Scientist: One serine stands out at this site on the acyl carrier protein of Persephonella marina: the one in the Asp-Ser-Leu motif, where such proteins carry their phosphopantetheine arm.

The target is: MEERIKEIIADQLGIDVEQIKPESKFVDDLGADSLDVVELIMAFEEEFDVEIPDEDAEKIQTVGDVINYIKEKKGE

The starting nanobody is: QVQLVESGGGLVQPRGSLRLSCAASGFTSPILLTSWYRQAPGKEREMVSTIASIYDLPNYSDSVKGRFTISRDNAKNTVYLHMNSLKPEDTAVYYCNALSRRENPWGQGTQVTVSS

Co-folded model of the target and the binder:
């Protein structure tokens, strides 16, 4: 799960997967722009078959945040 | 019907300002991203600015950074592009695009002409 999440982020942002840490912020640290954020949310929804409404997405700022969110939704 | 209506284009002098509006109606899902593109004669359409509903996160092309500002007014379902310090190179038809989970329409465009 965590490894797959990092692969999706790396592919979308065009960065090395080794740069991605749980404390990494999508915007401030990894350089995601407005399109990237929207596309990442939609990619996570598709990959993991979960819903991430805007109110929840607003609370997701780091890689660790998305990992925890998906674990909670999948019961892992 | 899903619709985007651009307005606010016109003729303006160099170093002048304009405000473009993109009014949205008829969407069946929340708009996630609204974008302004422009196309000058003989050139390909290029991204100017985007704004995501998540964080109200804006983005700008390098050619407009520091001169243009994008903003949202949720009460009016409208996105604005505030264009300052306009240059002849900004002359183009400006198009609005919006993305929801269900729809991705374009507006018909509004002409911006910057001339001395």
């Amino acid at each position: 799960m965590e490894e797959r999440i990092k692969e999706i982020i790396a592919d979308q942002l065009g960065i090395d997967v080794e740069q991605i840490k749980p404390e990494s912020k999508f915007v401030d640290d990894l350089g995601a722009d407005s399109l990237d954020v929207v596309e990442l949310i939609m990619a996570f929804e598709e990959e993991f078959d979960v819903e991430i409404p805007d109110e929840d997405a607003e609370k997701i700022q780091t890689v660790g945040d998305v990992i925890n969110y998906i674990k909670e939704k999948k019961g892992e | 019907q899903v619709q985007l209506v651009e307005s606010g284009g016109g003729l303006v002098q160099p170093r002048g300002s304009l405000r473009l509006s993109c009014a949205a109606s008829g969407f069946t899902s929340p708009i996630l991203l609204t974008s302004w593109y422009r196309q000058a004669p003989g050139k390909e359409r290029e991204m100017v600015s985007t704004i995501a509903s998540i964080y109200d996160l804006p983005n700008y092309s390098d050619s407009v950074k520091g001169r243009f500002t994008i903003s949202r007014d949720n009460a009016k379902n409208t996105v604005y592009l505030h264009m300052n310090s306009l240059k002849p190179e900004d002359t183009a038809v400006y198009y609005c695009n919006a993305l929801s989970r269900r729809e991705n329409p374009w507006g018909q465009g509004t002409q911006v002409t910057v001339s001395s």

Colleague: None of these binders has been made or assayed, so every structure and binding effect is a prediction. Numbering runs sequentially along each chain, not by an antibody scheme. Each mutant is compared with its parent, the best binder so far.

Scientist: Leu32 in CDR1 rests on target Val38, and Ile54 in CDR2 on target Val37 and Ala57. How's binding affected by p.Leu32Lys + p.Ile54Trp?

Colleague: Very negatively, the predictions say. No reliable bound arrangement emerges. A charge beside valine or an oversized ring could be responsible.

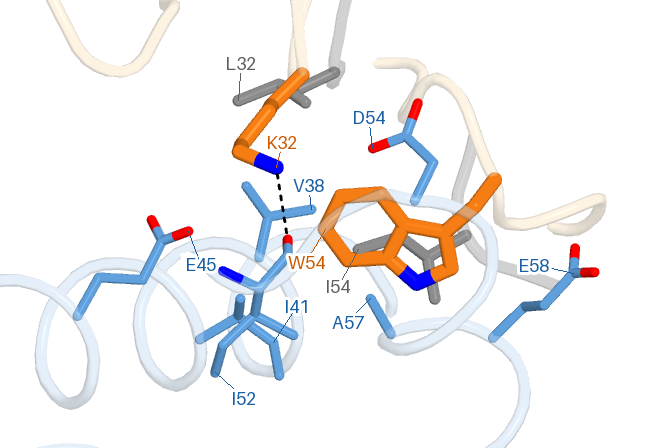
The changes p.Leu32Lys + p.Ile54Trp, with old side chains gray, new ones orange, and target residues, including Val38, Ile41 and Ala57, blue. Only one of the repeated predictions is pictured each time, with dashes for its possible hydrogen bonds; the discussion ignores those that don't recur across predictions.

Scientist: Leu57 in CDR2 lies against target Val27, Ser34 and Val37, while Glu103 in CDR3 has no lasting contact. How would binding shift with p.Leu57Ile + p.Glu103Gly?

Colleague: It would probably weaken sharply, and the binder can't be placed with confidence. Isoleucine's branching may fit poorly, or glycine may loosen CDR3.

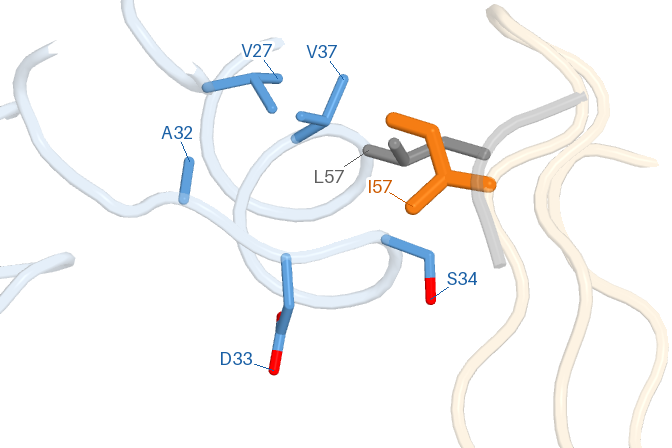
The change p.Leu57Ile near target Val27, Ser34 and Val37.

Scientist: Would you expect p.Leu32Val + p.Leu57Ser, replacing both those contacting leucines, to destabilise the complex?

Colleague: Yes, it's likely destabilised. Val32 still meets target Val38, but Ser57 offers only a backbone hydrogen bond to target Ser34. Binder Leu33 and Thr50 lose contacts, although Leu99 reaches target Met42. Reduced nonpolar packing is a plausible cause.

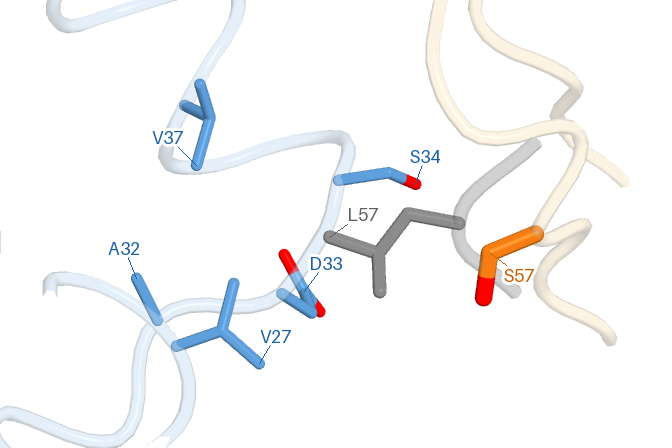
The change p.Leu57Ser near target Val27, Ser34 and Val37.

Scientist: In CDR2, Ile51 grazes target Ser34 and Asn59 leans on target Asp33. How's binding affected by p.Ile51Gln + p.Asn59Gln?

Colleague: Negatively, by prediction. Both glutamines keep those contacts and their neighbours gain others, so the contacts don't explain it.

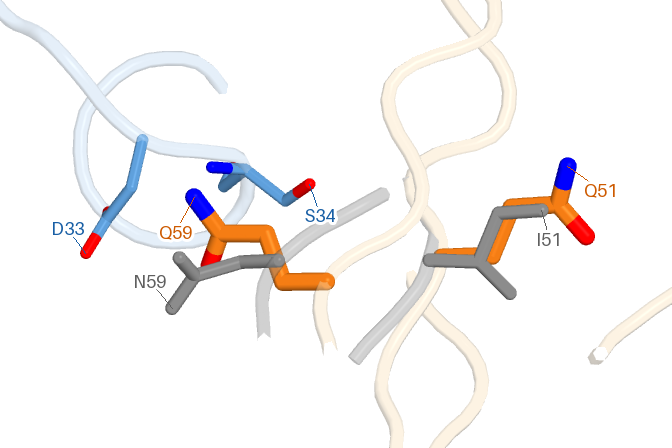
The changes p.Ile51Gln + p.Asn59Gln beside target Asp33 and Ser34.

Scientist: Thr50 in CDR2 hydrogen-bonds to target Ser34. How would binding shift with p.Thr50Asn?

Colleague: It would probably strengthen, and this mutant becomes the parent. Asn50 only brushes target Ser34 and Leu35, but the backbones of binder Leu57 and Pro58 now bond to that serine. The loop may settle better around it.

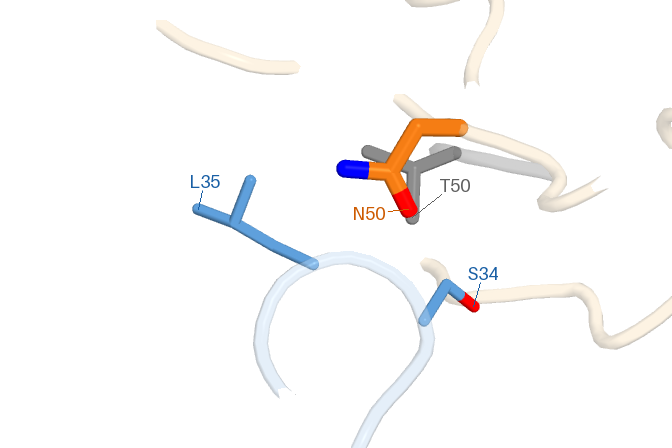
The change p.Thr50Asn beside target Ser34 and Leu35.

Scientist: Tyr55 in CDR2 contacts target Val27, Val37 and Glu58 and bonds to the Ile60 backbone. Arg101 in CDR3 forms a salt bridge with target Glu45 and bonds to the Ile52 backbone. Would p.Tyr55Trp + p.Arg101Glu destabilise the complex?

Colleague: Yes, probably severely. Trp55 keeps the packing but bonds to the target's Glu58 backbone instead, and Glu101 makes no persistent contact. The acidic surface may repel glutamate, though either change could contribute.

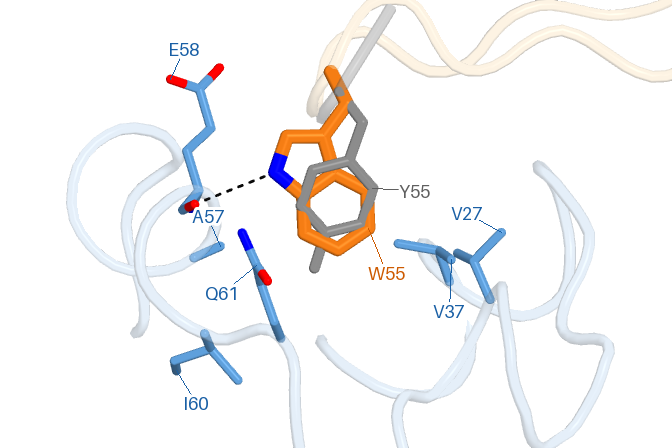
The change p.Tyr55Trp among target Val27, Val37, Glu58 and Ile60.

Scientist: In this parent, Leu32 touches target Val38 and Met42. How's binding affected by p.Leu32Arg?

Colleague: It isn't, really, as modelled, so the parent stays. Arg32 keeps target Val38, forms salt bridges with Glu45 and Asp54, and bonds to the Ile52 backbone. Binder Ile54 also reaches target Ile41. But binder Arg101 loses its own bond to Ile52, so the arginines may partly be trading one job.

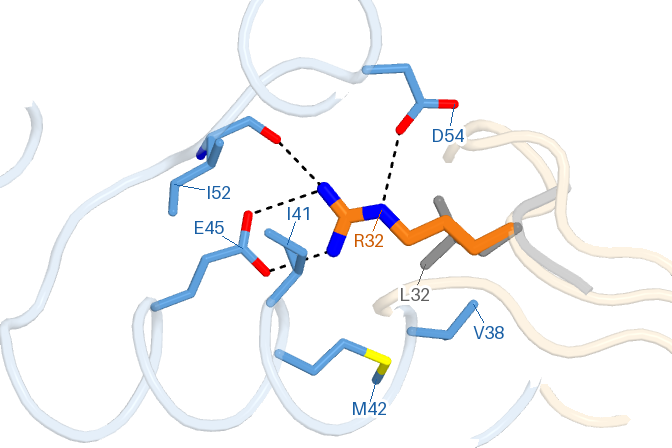
The change p.Leu32Arg among target Val38, Glu45, Ile52 and Asp54.

Scientist: How would binding shift with p.Tyr55Asp, replacing the ring that lies on target Val27 and Val37?

Colleague: It would likely weaken greatly, with no dependable complex predicted. Aspartate presumably can't cover those valines, and it brings negative charge near target Glu58.

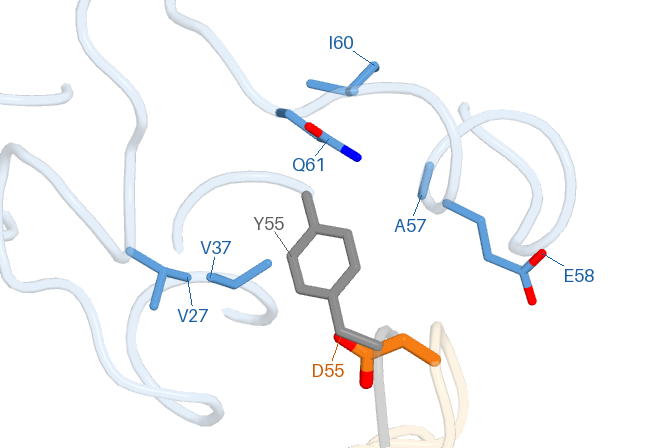
The change p.Tyr55Asp among target Val27, Val37 and Glu58.

Scientist: Pro30 in CDR1 skims target Asp54, and Pro58 in CDR2 bonds through its backbone to target Ser34. Would you expect p.Pro30His + p.Pro58Tyr to destabilise the complex?

Colleague: Yes, that's likely. New hydrogen bonds appear, including one from His30 to target Asp54, but Tyr58 hardly meets the serine, and binder Leu33, Ala52 and Tyr55 each lose some packing. The rigid prolines may help shape the loops.

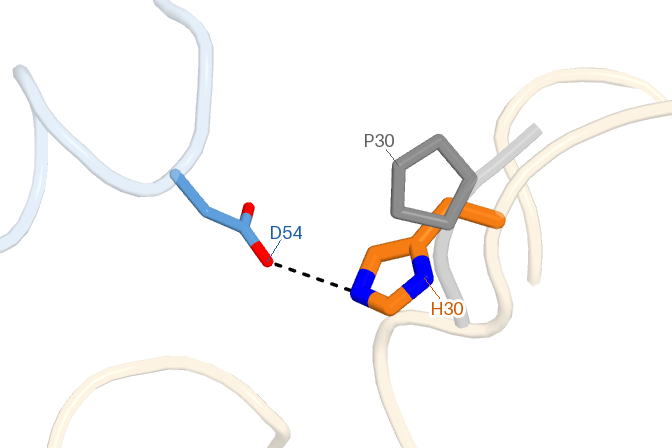
The change p.Pro30His beside target Asp54.

Scientist: Asn50 lightly touches target Ser34 and Leu35, while Tyr55 spans the target's valines and Ile60 backbone. How's binding affected by p.Asn50Thr + p.Tyr55Gly?

Colleague: Very negatively, in the prediction. Thr50 regains its bond to target Ser34, while binder Leu57 and Pro58 lose theirs. Gly55 merely grazes target Glu58. Removing the ring probably compounds the cost of undoing the earlier gain.

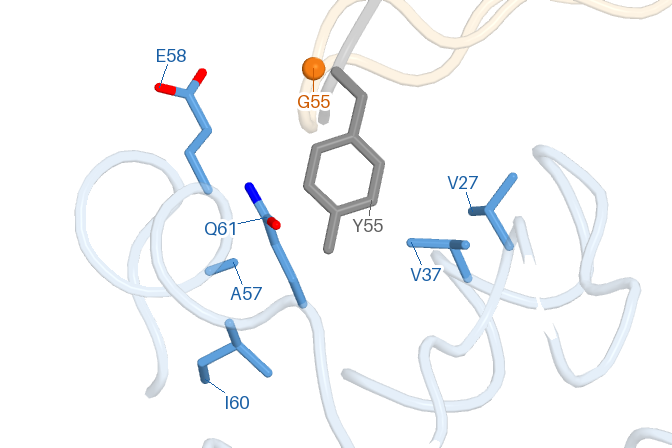
The change p.Tyr55Gly among target Val27, Val37, Glu58 and Ile60.

Scientist: Leu57 now sits against target Val27, Asp33 and Ser34, and Leu99 in CDR3 just reaches target Val38 and Met42. How would binding shift with p.Leu57Ile + p.Leu99Val?

Colleague: It would likely fall steeply. Ile57 keeps only the backbone bond to target Ser34, Val99 has no stable contact, and binder Leu33 and Pro58 lose interactions. Both replacements are still hydrophobic, which suggests that shape and reach matter.

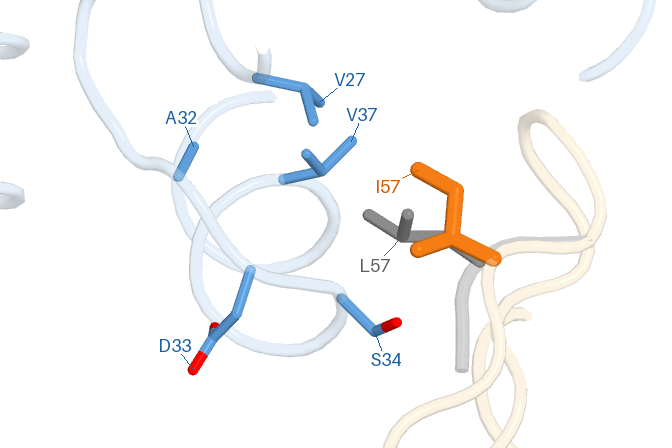
The change p.Leu57Ile near target Val27, Asp33 and Ser34.

Scientist: Ser53 in CDR2 hydrogen-bonds to target Asp54, and Ile54 contacts target Val37 and Ala57. Would p.Ser53Lys + p.Ile54Val destabilise the complex?

Colleague: No, it's likely stabilised, and both changes carry forward. Lys53 forms a salt bridge with target Asp54, while Val54 keeps isoleucine's partners and adds target Ile41 and Glu58. Complementary charge, a snugger fit, or both could account for it.

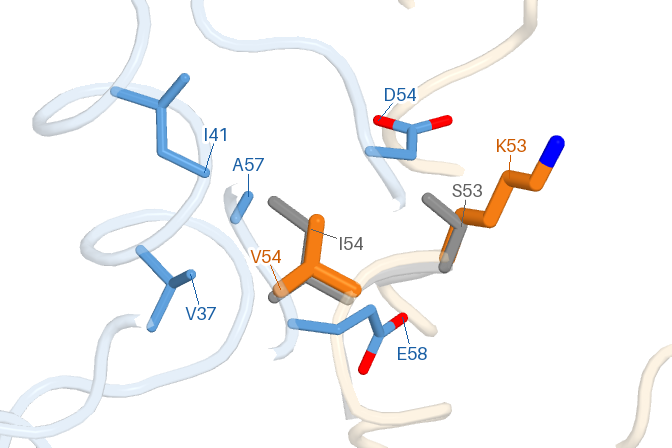
The changes p.Ser53Lys + p.Ile54Val among target Val37, Ile41, Asp54 and Ala57.

Scientist: In the new parent, Leu57 touches target Val27 and Ser34, with a backbone bond to the serine. How's binding affected by p.Leu57Gly?

Colleague: A large loss is predicted, with no convincing placement of the binder. This isolates the leucine's importance: glycine probably both removes packing and makes the loop more flexible.

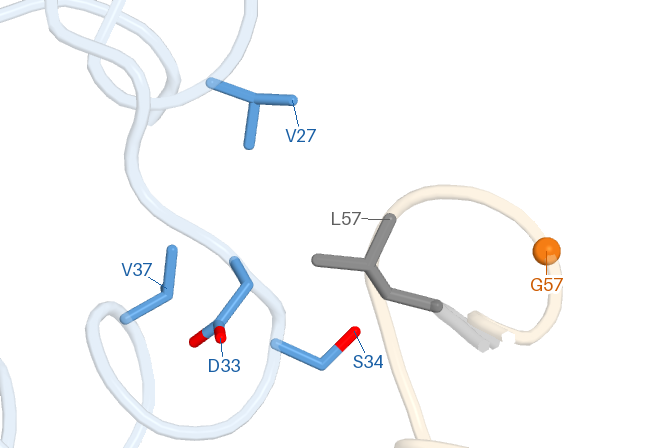
The change p.Leu57Gly near target Val27, Ser34 and Val37.

Scientist: Like that leucine, Asn59 now bonds through its backbone to target Ser34. How would binding shift with p.Leu57Ala + p.Asn59Leu?

Colleague: It would probably weaken greatly, and again no trustworthy complex emerges. Alanine may be too short to stand in for leucine, though the second change could also hurt.

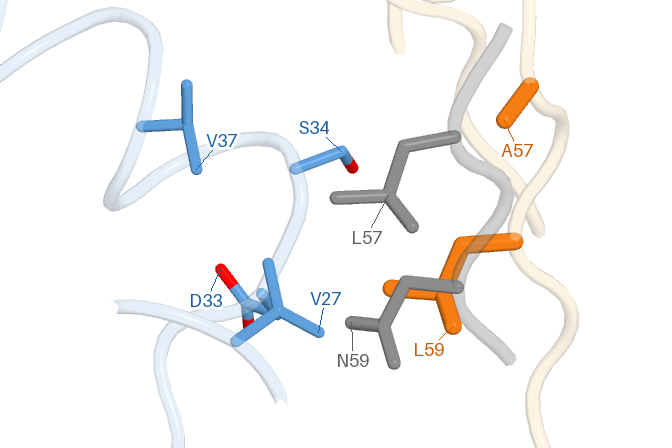
The changes p.Leu57Ala + p.Asn59Leu near target Val27, Asp33 and Ser34.

Scientist: Val54 nestles among target Val37, Ile41, Ala57 and Glu58. Would you expect p.Val54Phe to destabilise the complex?

Colleague: Yes, probably by a lot. Phe54 gains target Val38 and Asp54 but loses Glu58, and binder Arg101 picks up a salt bridge to that aspartate. Despite the added contacts, the ring may be too bulky for the loop to seat well.

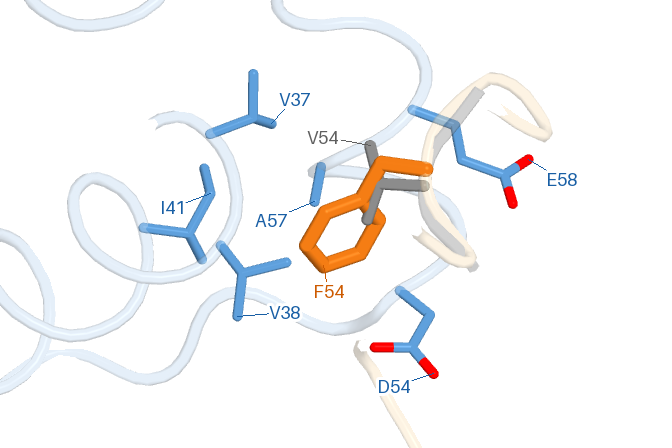
The change p.Val54Phe among target Val37, Val38, Ile41 and Ala57.

Scientist: Pro58's backbone bonds to target Ser34, and Arg101 holds target Glu45 and the Ile52 backbone. How's binding affected by p.Pro58Asn + p.Arg101Leu?

Colleague: Very negatively, as computed, and the binding geometry becomes uncertain. Losing a positive charge against the acidic patch is a plausible cause, as is losing proline's stiffness.

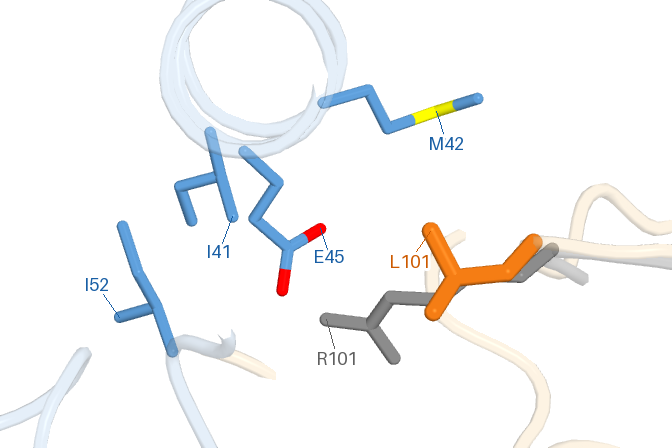
The change p.Arg101Leu near target Met42, Glu45 and Ile52.

Scientist: Leu32 still rests on target Val38 and Met42, and in this parent Asn50 hydrogen-bonds to target Ser34. How would binding shift with p.Leu32Arg + p.Asn50Asp?

Colleague: It would probably strengthen, making this the parent. Asp50 keeps the serine bond. Arg32 lies on target Val38, pairs with Glu45 and Asp54, and bonds to the Ile52 backbone. Binder Leu99 gains target Met42, while binder Arg101 gives up its Glu45 bridge, and Val54 and Leu57 lose some contact. Arginine alone is neutral in the earlier parent, so the gain may come from aspartate, the combination, or the altered CDR2.

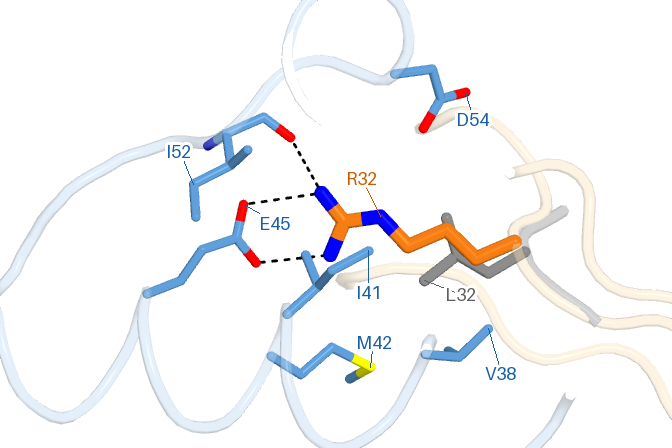
The change p.Leu32Arg among target Val38, Glu45, Ile52 and Asp54.

Scientist: Leu57 now packs against only target Ser34. Would p.Leu57Gln destabilise the complex?

Colleague: Yes, likely severely. Gln57 scarcely reaches target Val27 and Ser34, and binder Tyr55 loses a contact with target Gln61, although Arg101 recovers its bridge to target Glu45. A polar side chain of similar size apparently can't replace leucine.

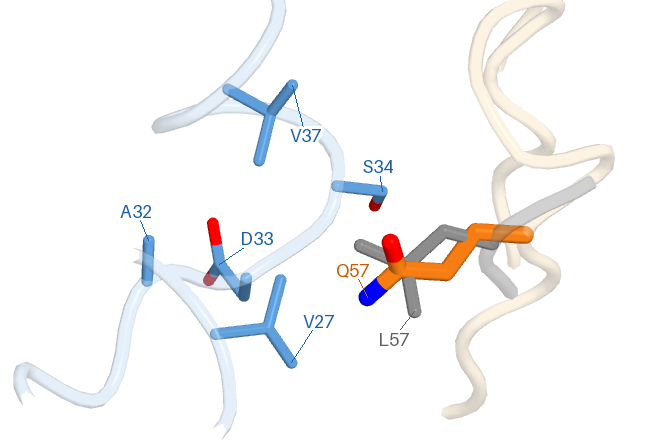
The change p.Leu57Gln near target Val27, Ser34 and Val37.

Scientist: Arg32 bridges target Glu45 and Asp54, while Ser100 in CDR3 brushes target Met42. How's binding affected by p.Arg32His + p.Ser100Val?

Colleague: Very negatively, by prediction. His32 touches target Val38 and Met42 but loses the salt bridges and the backbone bond, and Val100 finds no steady partner. Histidine, shorter and mostly uncharged, probably can't do arginine's job, though valine may share the blame.

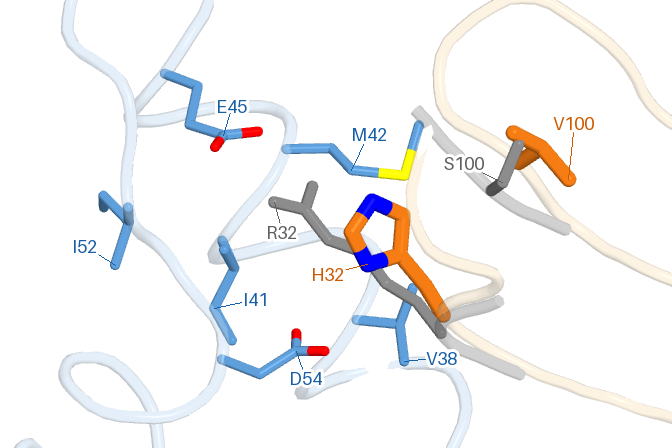
The changes p.Arg32His + p.Ser100Val among target Val38, Met42, Glu45 and Asp54.

Scientist: Which design comes out best overall?

Colleague: The one carrying p.Leu32Arg + p.Thr50Asp + p.Ser53Lys + p.Ile54Val. Its interface is confidently modelled, and it's predicted to be far better than the start.

Its sequence is: QVQLVESGGGLVQPRGSLRLSCAASGFTSPIRLTSWYRQAPGKEREMVSDIAKVYDLPNYSDSVKGRFTISRDNAKNTVYLHMNSLKPEDTAVYYCNALSRRENPWGQGTQVTVSS

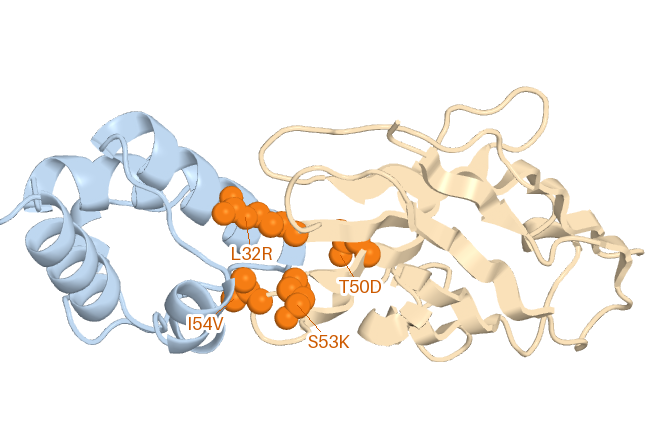
The whole final complex, with the target pale blue, the binder pale orange, and side chains that differ from the start as orange spheres.

Scientist: So what does this target want from a binder?

Colleague: The predictions favour closely fitted nonpolar packing with positive charge alongside. In CDR2, that means a compact hydrophobic residue such as Val54 against target Val37, Ile41 and Ala57, and Tyr55 covering target Val27 and Val37 while bonding to the Ile60 backbone. Around target Ser34, the best binder places Leu33, Ala52 and Leu57, with a small polar residue, Asp50, supplying a hydrogen bond. Leu57 is favoured even where its contacts look modest.

For the acidic patch, that design uses Arg32 against target Glu45 and Asp54, and Arg101 against target Glu51. Lys53 is retained, but its salt bridge isn't among the final contacts, and none of the four final changes shows a benefit in isolation.

The predictions disfavour aromatic bulk at binder position 54 and every tested replacement of Tyr55 or Leu57. Paired changes also argue against removing either arginine or the loop prolines. Extra contacts alone don't ensure better predicted binding.